# Design review: an antibody Fv against a DUF1858 protein

The target is a DUF1858 domain-containing protein from Fervidobacteriaceae.

Target sequence: MSGNVYINENTSFEKIAEYFPYLIQPLLEKGIKVIVCGDVKWGTIGEEIEKMGLKKEDILKELNEIAQKNGGPVRSLKLDL

Starting Fv, numbered sequentially along each chain: VH: QVQLQESGPGLVKPSETLSLTCTVSGFSLSRPYLHWVRQAPGKGLEWLGVIRGKGKTSYNTPFTSRLTISVDTSKNQFSLKLSSVTAADTAVYYCARSKLLYLDHWGQGTLVTVSS VL: EIVLTQSPDFQSVTPKEKVTITCRASQSIIEDIHWYQQKPDQSPKLLIKHADELASGIPSRFSGSGSGTDFTLTINSLEAEDAATYYCQQYDNHRMTFGQGTKLEIK

Structure prediction before any mutation:
């Protein structure tokens, strides 16, 4: 993947919430909450996958496939204020 | 309106503890990220650390053994303590707020001089 | 640790010229670059967020661009009031870093 790895084990939930919000629902379906009680979860996706006993390589591959299908980081809808 | 204001002594002796307070208004301390940033005279900005909620903290690596950031919600304040100071700790100290990735509000800054 | 390297460190500029300041990240940070303006004896002020989004109240002569590792702040027609030091910043996994700063002075 030449430059198309969007998510790695060190990707923070802050980055997911801000740039990859389309991953929030797929992650929730796997039991991983990006947002908890209105707050973005502290830590990285790799740490959470490990805590849950899931395979990092398989989960990260799936997340990157979803990200690729969604065109990578969200191109912001600029809100002119 | 959102406001942050630093306060504390302007002069601290070497080896003592630098202690600063940031008093806030216009927002609740329970959700935003609350940061300390400093700037030595003529130098750039240096991030010291962040606190969120009642105790989730992260400190810049050089300061992990000397720095404590804490929150007192009853006083609308968060605080910085930096132990064992030297002349290298002379700087303007800023408190600042973020909702996530960037600092949207800053205090005015307070100069702290470390001198015997 | 993510290191941000700005260029140039200092630039003496003439009013109405276009000014370009760069910020390079030591690893990919997507669009997680935010720019601050600091005038002499003042606290920093948020100028641009998410690489290219102007903060509220910032004049349109300022713009930002880039993604991944290479980012640019542009002032399209410099005004005298733009003499300041400019910093880029990133925040990831509860750790924040700033570039070393770029000082602009008016000739």

All structures and effects on binding are computed, and none has been tested experimentally.

## The light-chain loops and CDR-H3

The first design combines VH R31→S, VL I29→Y and VL N93→L. In the starting template, the arginine forms a salt bridge with target D39, the isoleucine grazes target K15, and the asparagine rests on target T44. Predicted affinity falls. VL Y29 reaches target Y6 and VL L93 stays on target T44, but VH S31 loses the salt bridge, a plausible cost that cannot be separated from the other changes.

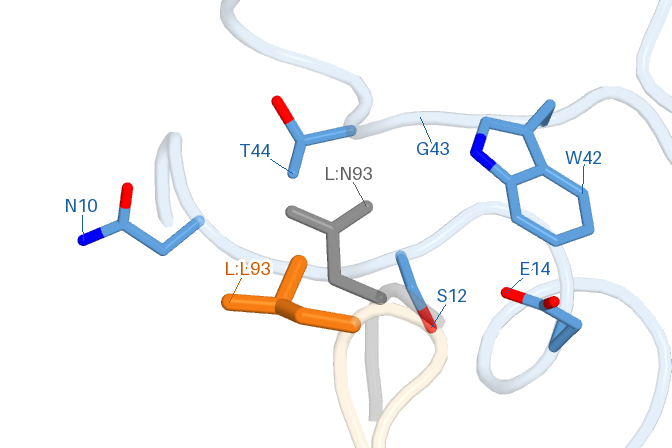
VL N93→L near target N10, W42 and T44, with the old side chain gray, the new one orange and target residues blue. Only one of the repeated predictions is pictured each time, with dashes for its possible hydrogen bonds; the description keeps to bonds found in a majority of the models.

VL E31→I replaces a glutamate whose backbone hydrogen-bonds to target Y19. Predicted binding is improved, and this becomes the template. Isoleucine keeps the bond and adds packing against target Y19 and P73, whose rings probably suit a nonpolar neighbor better than a carboxylate.

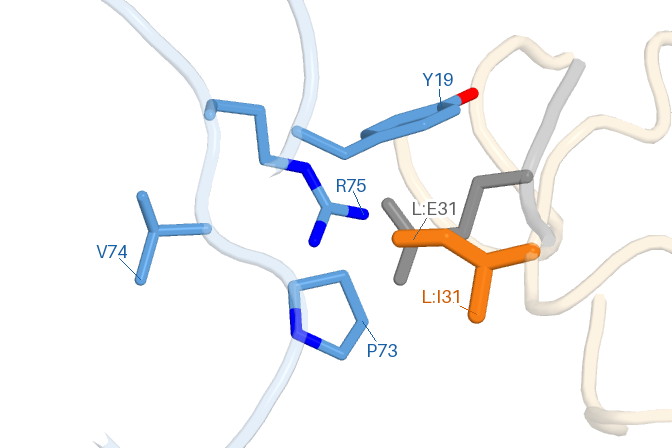
VL E31→I beside target Y19, P73 and R75.

Next, VH S30→T alters a residue with no lasting target contact, while VH L100→F alters one lying against target E14, E18 and V40. Predicted binding is essentially unchanged, so the template stays. Phenylalanine retains target E18 and V40, but both it and VL Y91 lose contact with target E14. The larger ring offers no evident advantage in this pairing.

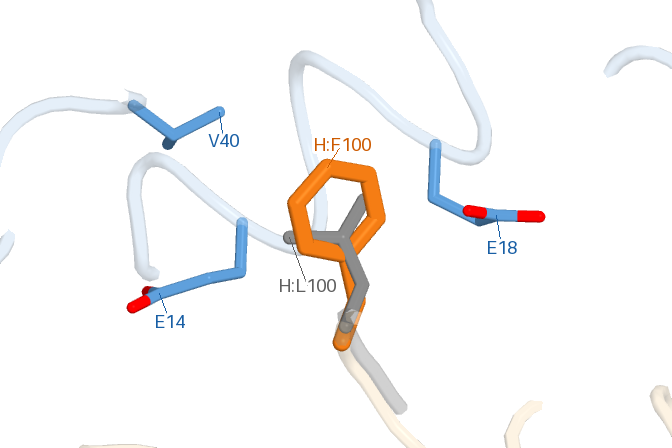
VH L100→F among target E14, E18 and V40.

VL I30→L, VL E53→V and VL H94→Y come together. The isoleucine contacts target F20 and P73, the glutamate brushes target R75, and the histidine leans on target W42. The modelled interaction gets stronger, and all three changes carry forward. VL L30 trades target P73 for Y6, while VL V53 remains peripheral. VL Y94 spreads across target S12, E14, W42 and G43, hydrogen-bonding to E14 and the G43 backbone. Its longer reach and hydroxyl could explain the gain, although this design does not isolate them.

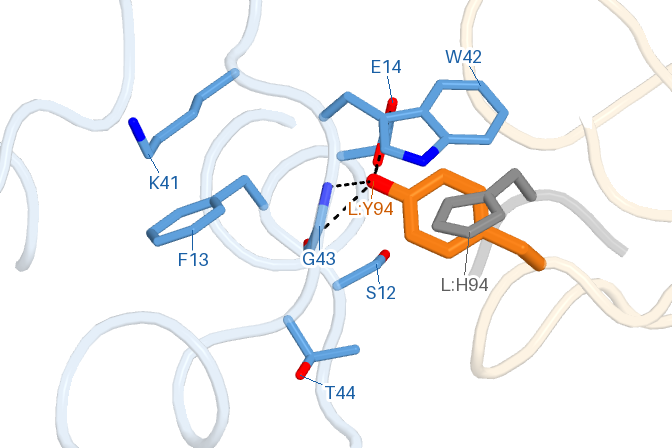
VL H94→Y with target S12, E14, W42 and G43.

## Around target K15 and D39

VH R31→K is paired with VL D32→S. The arginine engages the charge of target D39 and the backbone of G38; the aspartate sits against target K15 and Y19, forming a salt bridge with K15. This design is less likely to bind, by the model. VH K31 keeps its salt bridge but not the backbone bond. VL S32 hydrogen-bonds to target Y19 but gives up K15, and VL I31 loses its backbone bond to target Y19. Any of these losses could contribute.

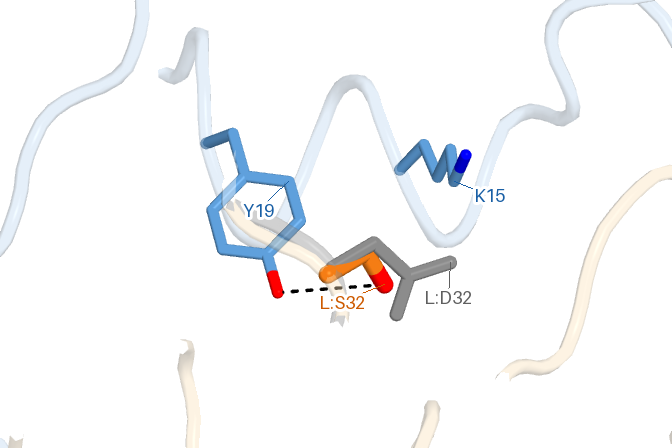
VL D32→S beside target K15 and Y19.

VL D32→S alone changes the same partner of target K15 and Y19, with VH R31 intact. Predicted binding is again reduced. Serine bonds to target Y19 as before, and the salt bridge and VL I31 backbone bond again disappear. A neutral hydroxyl seems a poor substitute for a negative charge beside target K15.

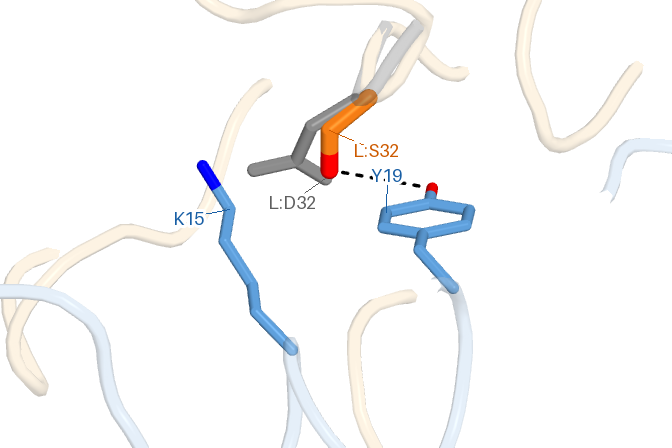
VL D32→S as a single change, with target K15 and Y19.

VL D32→E lengthens the acid facing target K15 and Y19 by one methylene. Predicted affinity falls sharply. The salt bridge survives, and another appears between VL K49 and target D80, yet VL L30 leaves target F20 and VL I31 loses its backbone bond. Charge alone appears insufficient: the longer side chain may displace the surrounding loop.

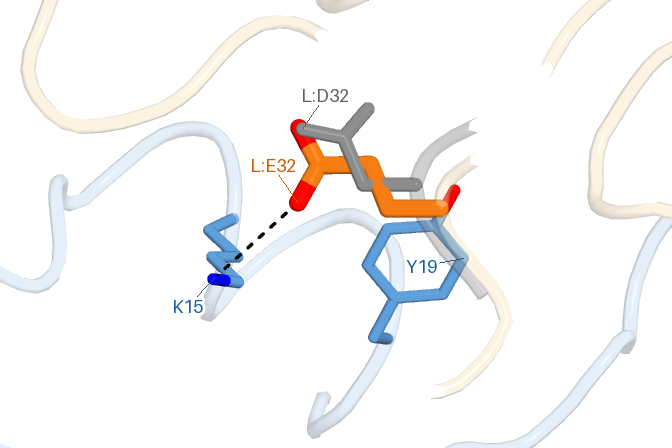
VL D32→E next to target K15 and Y19.

Another design joins VH R31→K and VL D32→S with VH K56→H. The first two positions contact target G38 and D39, and target K15 and Y19, respectively; VH K56 lies against target W42. Predicted affinity holds about level, and the template is kept. Histidine stays on target W42, while the other two changes shed the same bonds as before. Since that pair alone reduces predicted binding, histidine appears to compensate, though the contacts do not show how.

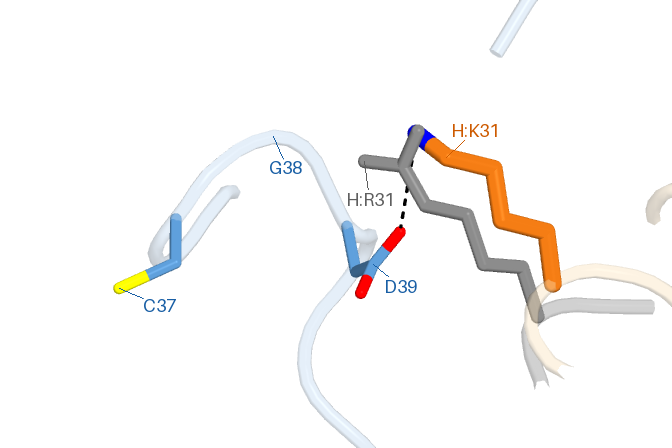
VH R31→K near target C37, G38 and D39.

VL D32→W, VL H50→Y and VL Y94→F span the light-chain loops. The aspartate pairs with target K15, the histidine hydrogen-bonds to target E18, Y19 and R75, and the tyrosine bonds to target E14 and G43. By the model, this design is far less likely to bind. It cannot be placed reliably on the target, so its contacts are unknown. Added bulk and lost polar groups are both possible causes.

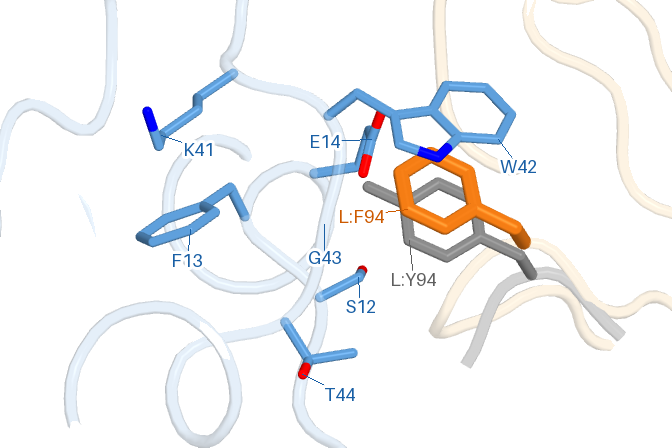
VL Y94→F laid onto the template's pose, with target E14, W42 and G43.

VH R31→K, at the contact with target G38 and D39, now accompanies VH Y102→P, where the tyrosine has no consistent target partner. The modelled interaction is about as strong as before, and neither change is adopted. Lysine preserves the bridge to target D39, while target Y19 gains a hydrogen bond from VL D32 and loses that from VL I31. Keeping the positive charge may be enough at VH 31 here.

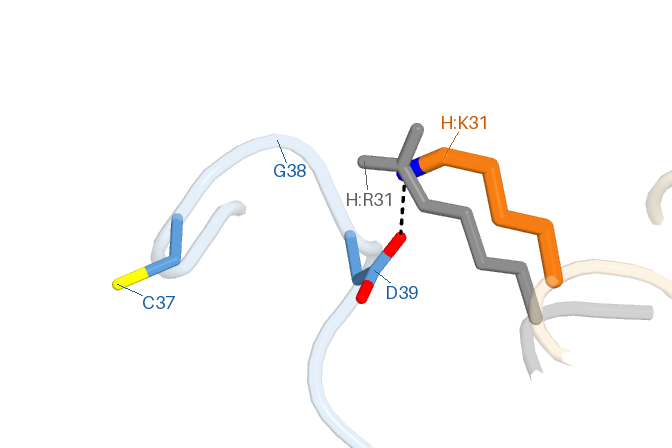
VH R31→K beside the target loop from C37 to D39.

The next design couples VH R31→K with VL Y91→S. The arginine holds target G38 and D39, whereas the tyrosine only skims target K15. The modelled interaction gets weaker. VL S91 gains a backbone hydrogen bond to target K15, but VH K31 scarcely reaches target D39, VH L101 loses target E14, and VL L30 loses target Y6. Because lysine is tolerated in the preceding design, the tyrosine ring may be supporting neighboring loops, though it is never changed alone.

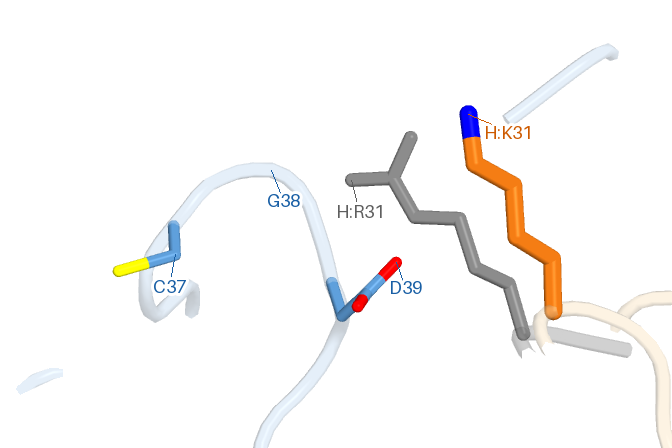
VH R31→K facing target C37, G38 and D39.

## Around target W42 and Y19

VH R52→L replaces an arginine that lies on target W42 and hydrogen-bonds to the backbone of target V40. Predicted binding is greatly reduced. Leucine still touches the tryptophan but cannot supply the bond. VH Y33 also loses target W42, and VL Y94 loses its bond to target E14, suggesting that arginine organizes this patch across both chains.

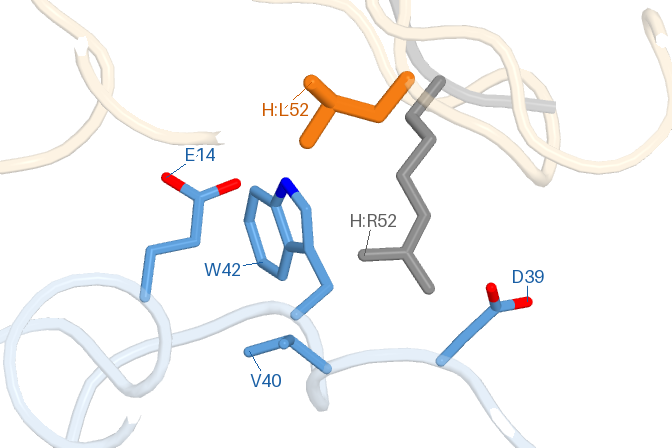
VH R52→L with target E14, V40 and W42.

VL I31→E restores the starting residue where isoleucine now contacts target Y19, P73 and R75. Predicted affinity falls steeply. Glutamate keeps the backbone bond and forms a salt bridge with target R75, but gives up packing on target Y19 and P73. VL H50 and VH L101 lose packing too. The new charge pair apparently cannot repay the lost nonpolar contact.

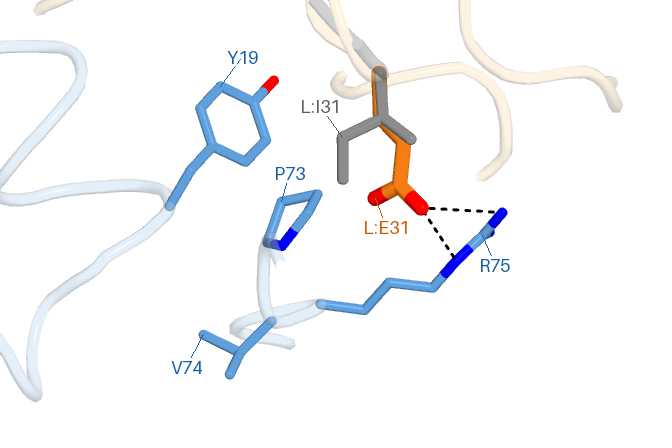
VL I31→E among target Y19, P73 and R75.

VH L29→I is combined with VH K56→H. The leucine makes no stable target contact, and the lysine rests on target W42. Predicted affinity rises, making this the template. VH I29 still lacks a steady partner, and VH H56 keeps target W42, so the contacts do not explain the gain. An imidazole ring may fit the indole better than a flexible lysine does, consistent with its earlier compensating effect, but VH I29 could also contribute.

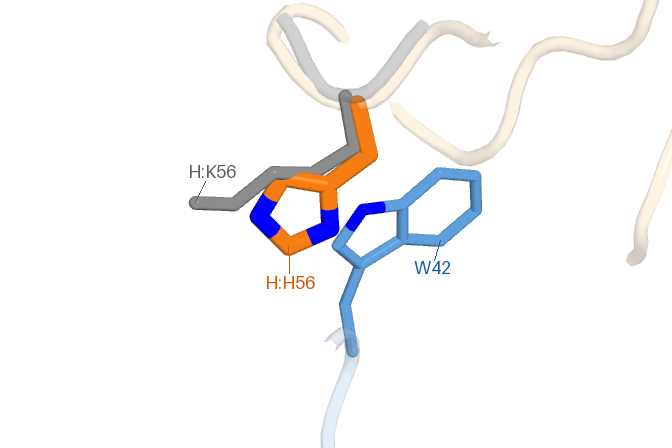
VH K56→H against target W42.

VL Y94→I changes the residue that covers target S12, E14, W42 and G43 and hydrogen-bonds to E14 and G43. Predicted binding is reduced, so tyrosine stays. Isoleucine touches only target W42 and G43 and makes neither bond. This position seems to need reach and a polar tip as well as hydrophobic surface.

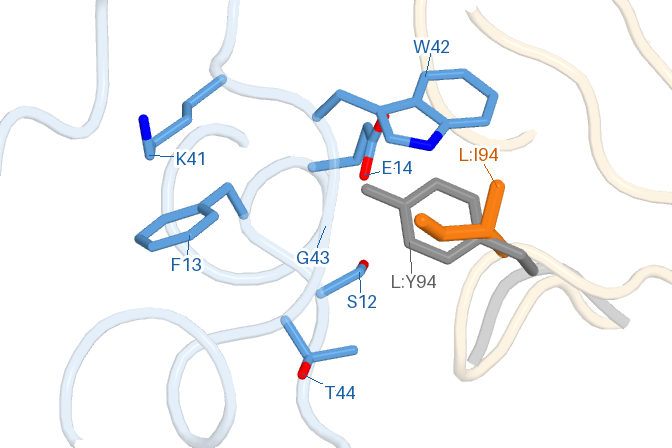
VL Y94→I near target S12, E14, W42 and G43.

## The interface as a whole

The best design carries VH L29→I and K56→H with VL I30→L, E31→I, E53→V and H94→Y. By the model, it is far more likely to bind than the starting Fv, and its interface is predicted with confidence.

Final Fv: VH: QVQLQESGPGLVKPSETLSLTCTVSGFSISRPYLHWVRQAPGKGLEWLGVIRGKGHTSYNTPFTSRLTISVDTSKNQFSLKLSSVTAADTAVYYCARSKLLYLDHWGQGTLVTVSS VL: EIVLTQSPDFQSVTPKEKVTITCRASQSILIDIHWYQQKPDQSPKLLIKHADVLASGIPSRFSGSGSGTDFTLTINSLEAEDAATYYCQQYDNYRMTFGQGTKLEIK

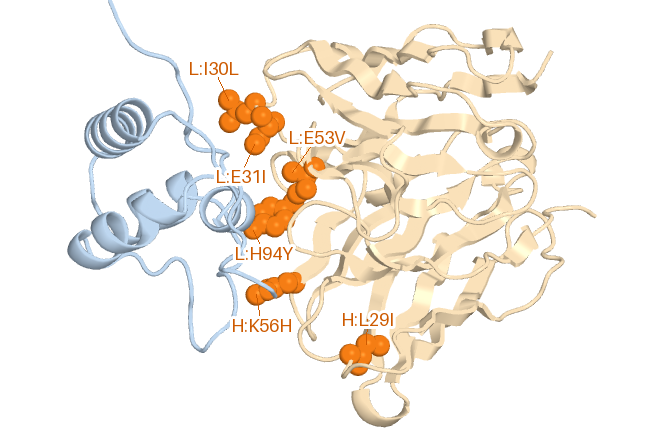
The final complex, with the target pale blue, the binder pale orange and side chains that differ from the start as orange spheres.

Along the target helix bearing E14, K15, E18 and Y19, the predictions favor nonpolar packing with well-placed polar partners. VH L100 and L101 cover the helix, VL H50 hydrogen-bonds to it, and VL D32 and D92 pair with target K15. Aspartate fares best of the residues tried at VL 32. Nearby, VL 31 favors a hydrophobic side chain against target Y19 and P73, while VL D52 supplies the charge partner for target R75.

Around target W42, the predictions favor arginine at VH 52 and tyrosine at VL 94, each combining packing with hydrogen bonding, and probably histidine at VH 56. A positive residue at VH 31 complements target D39.

They argue against lengthening or neutralizing VL D32, placing an acid at VL 31, and swapping VH R52 or VL Y94 for aliphatic residues. Shrinking VL Y91 also looks risky, on less direct evidence.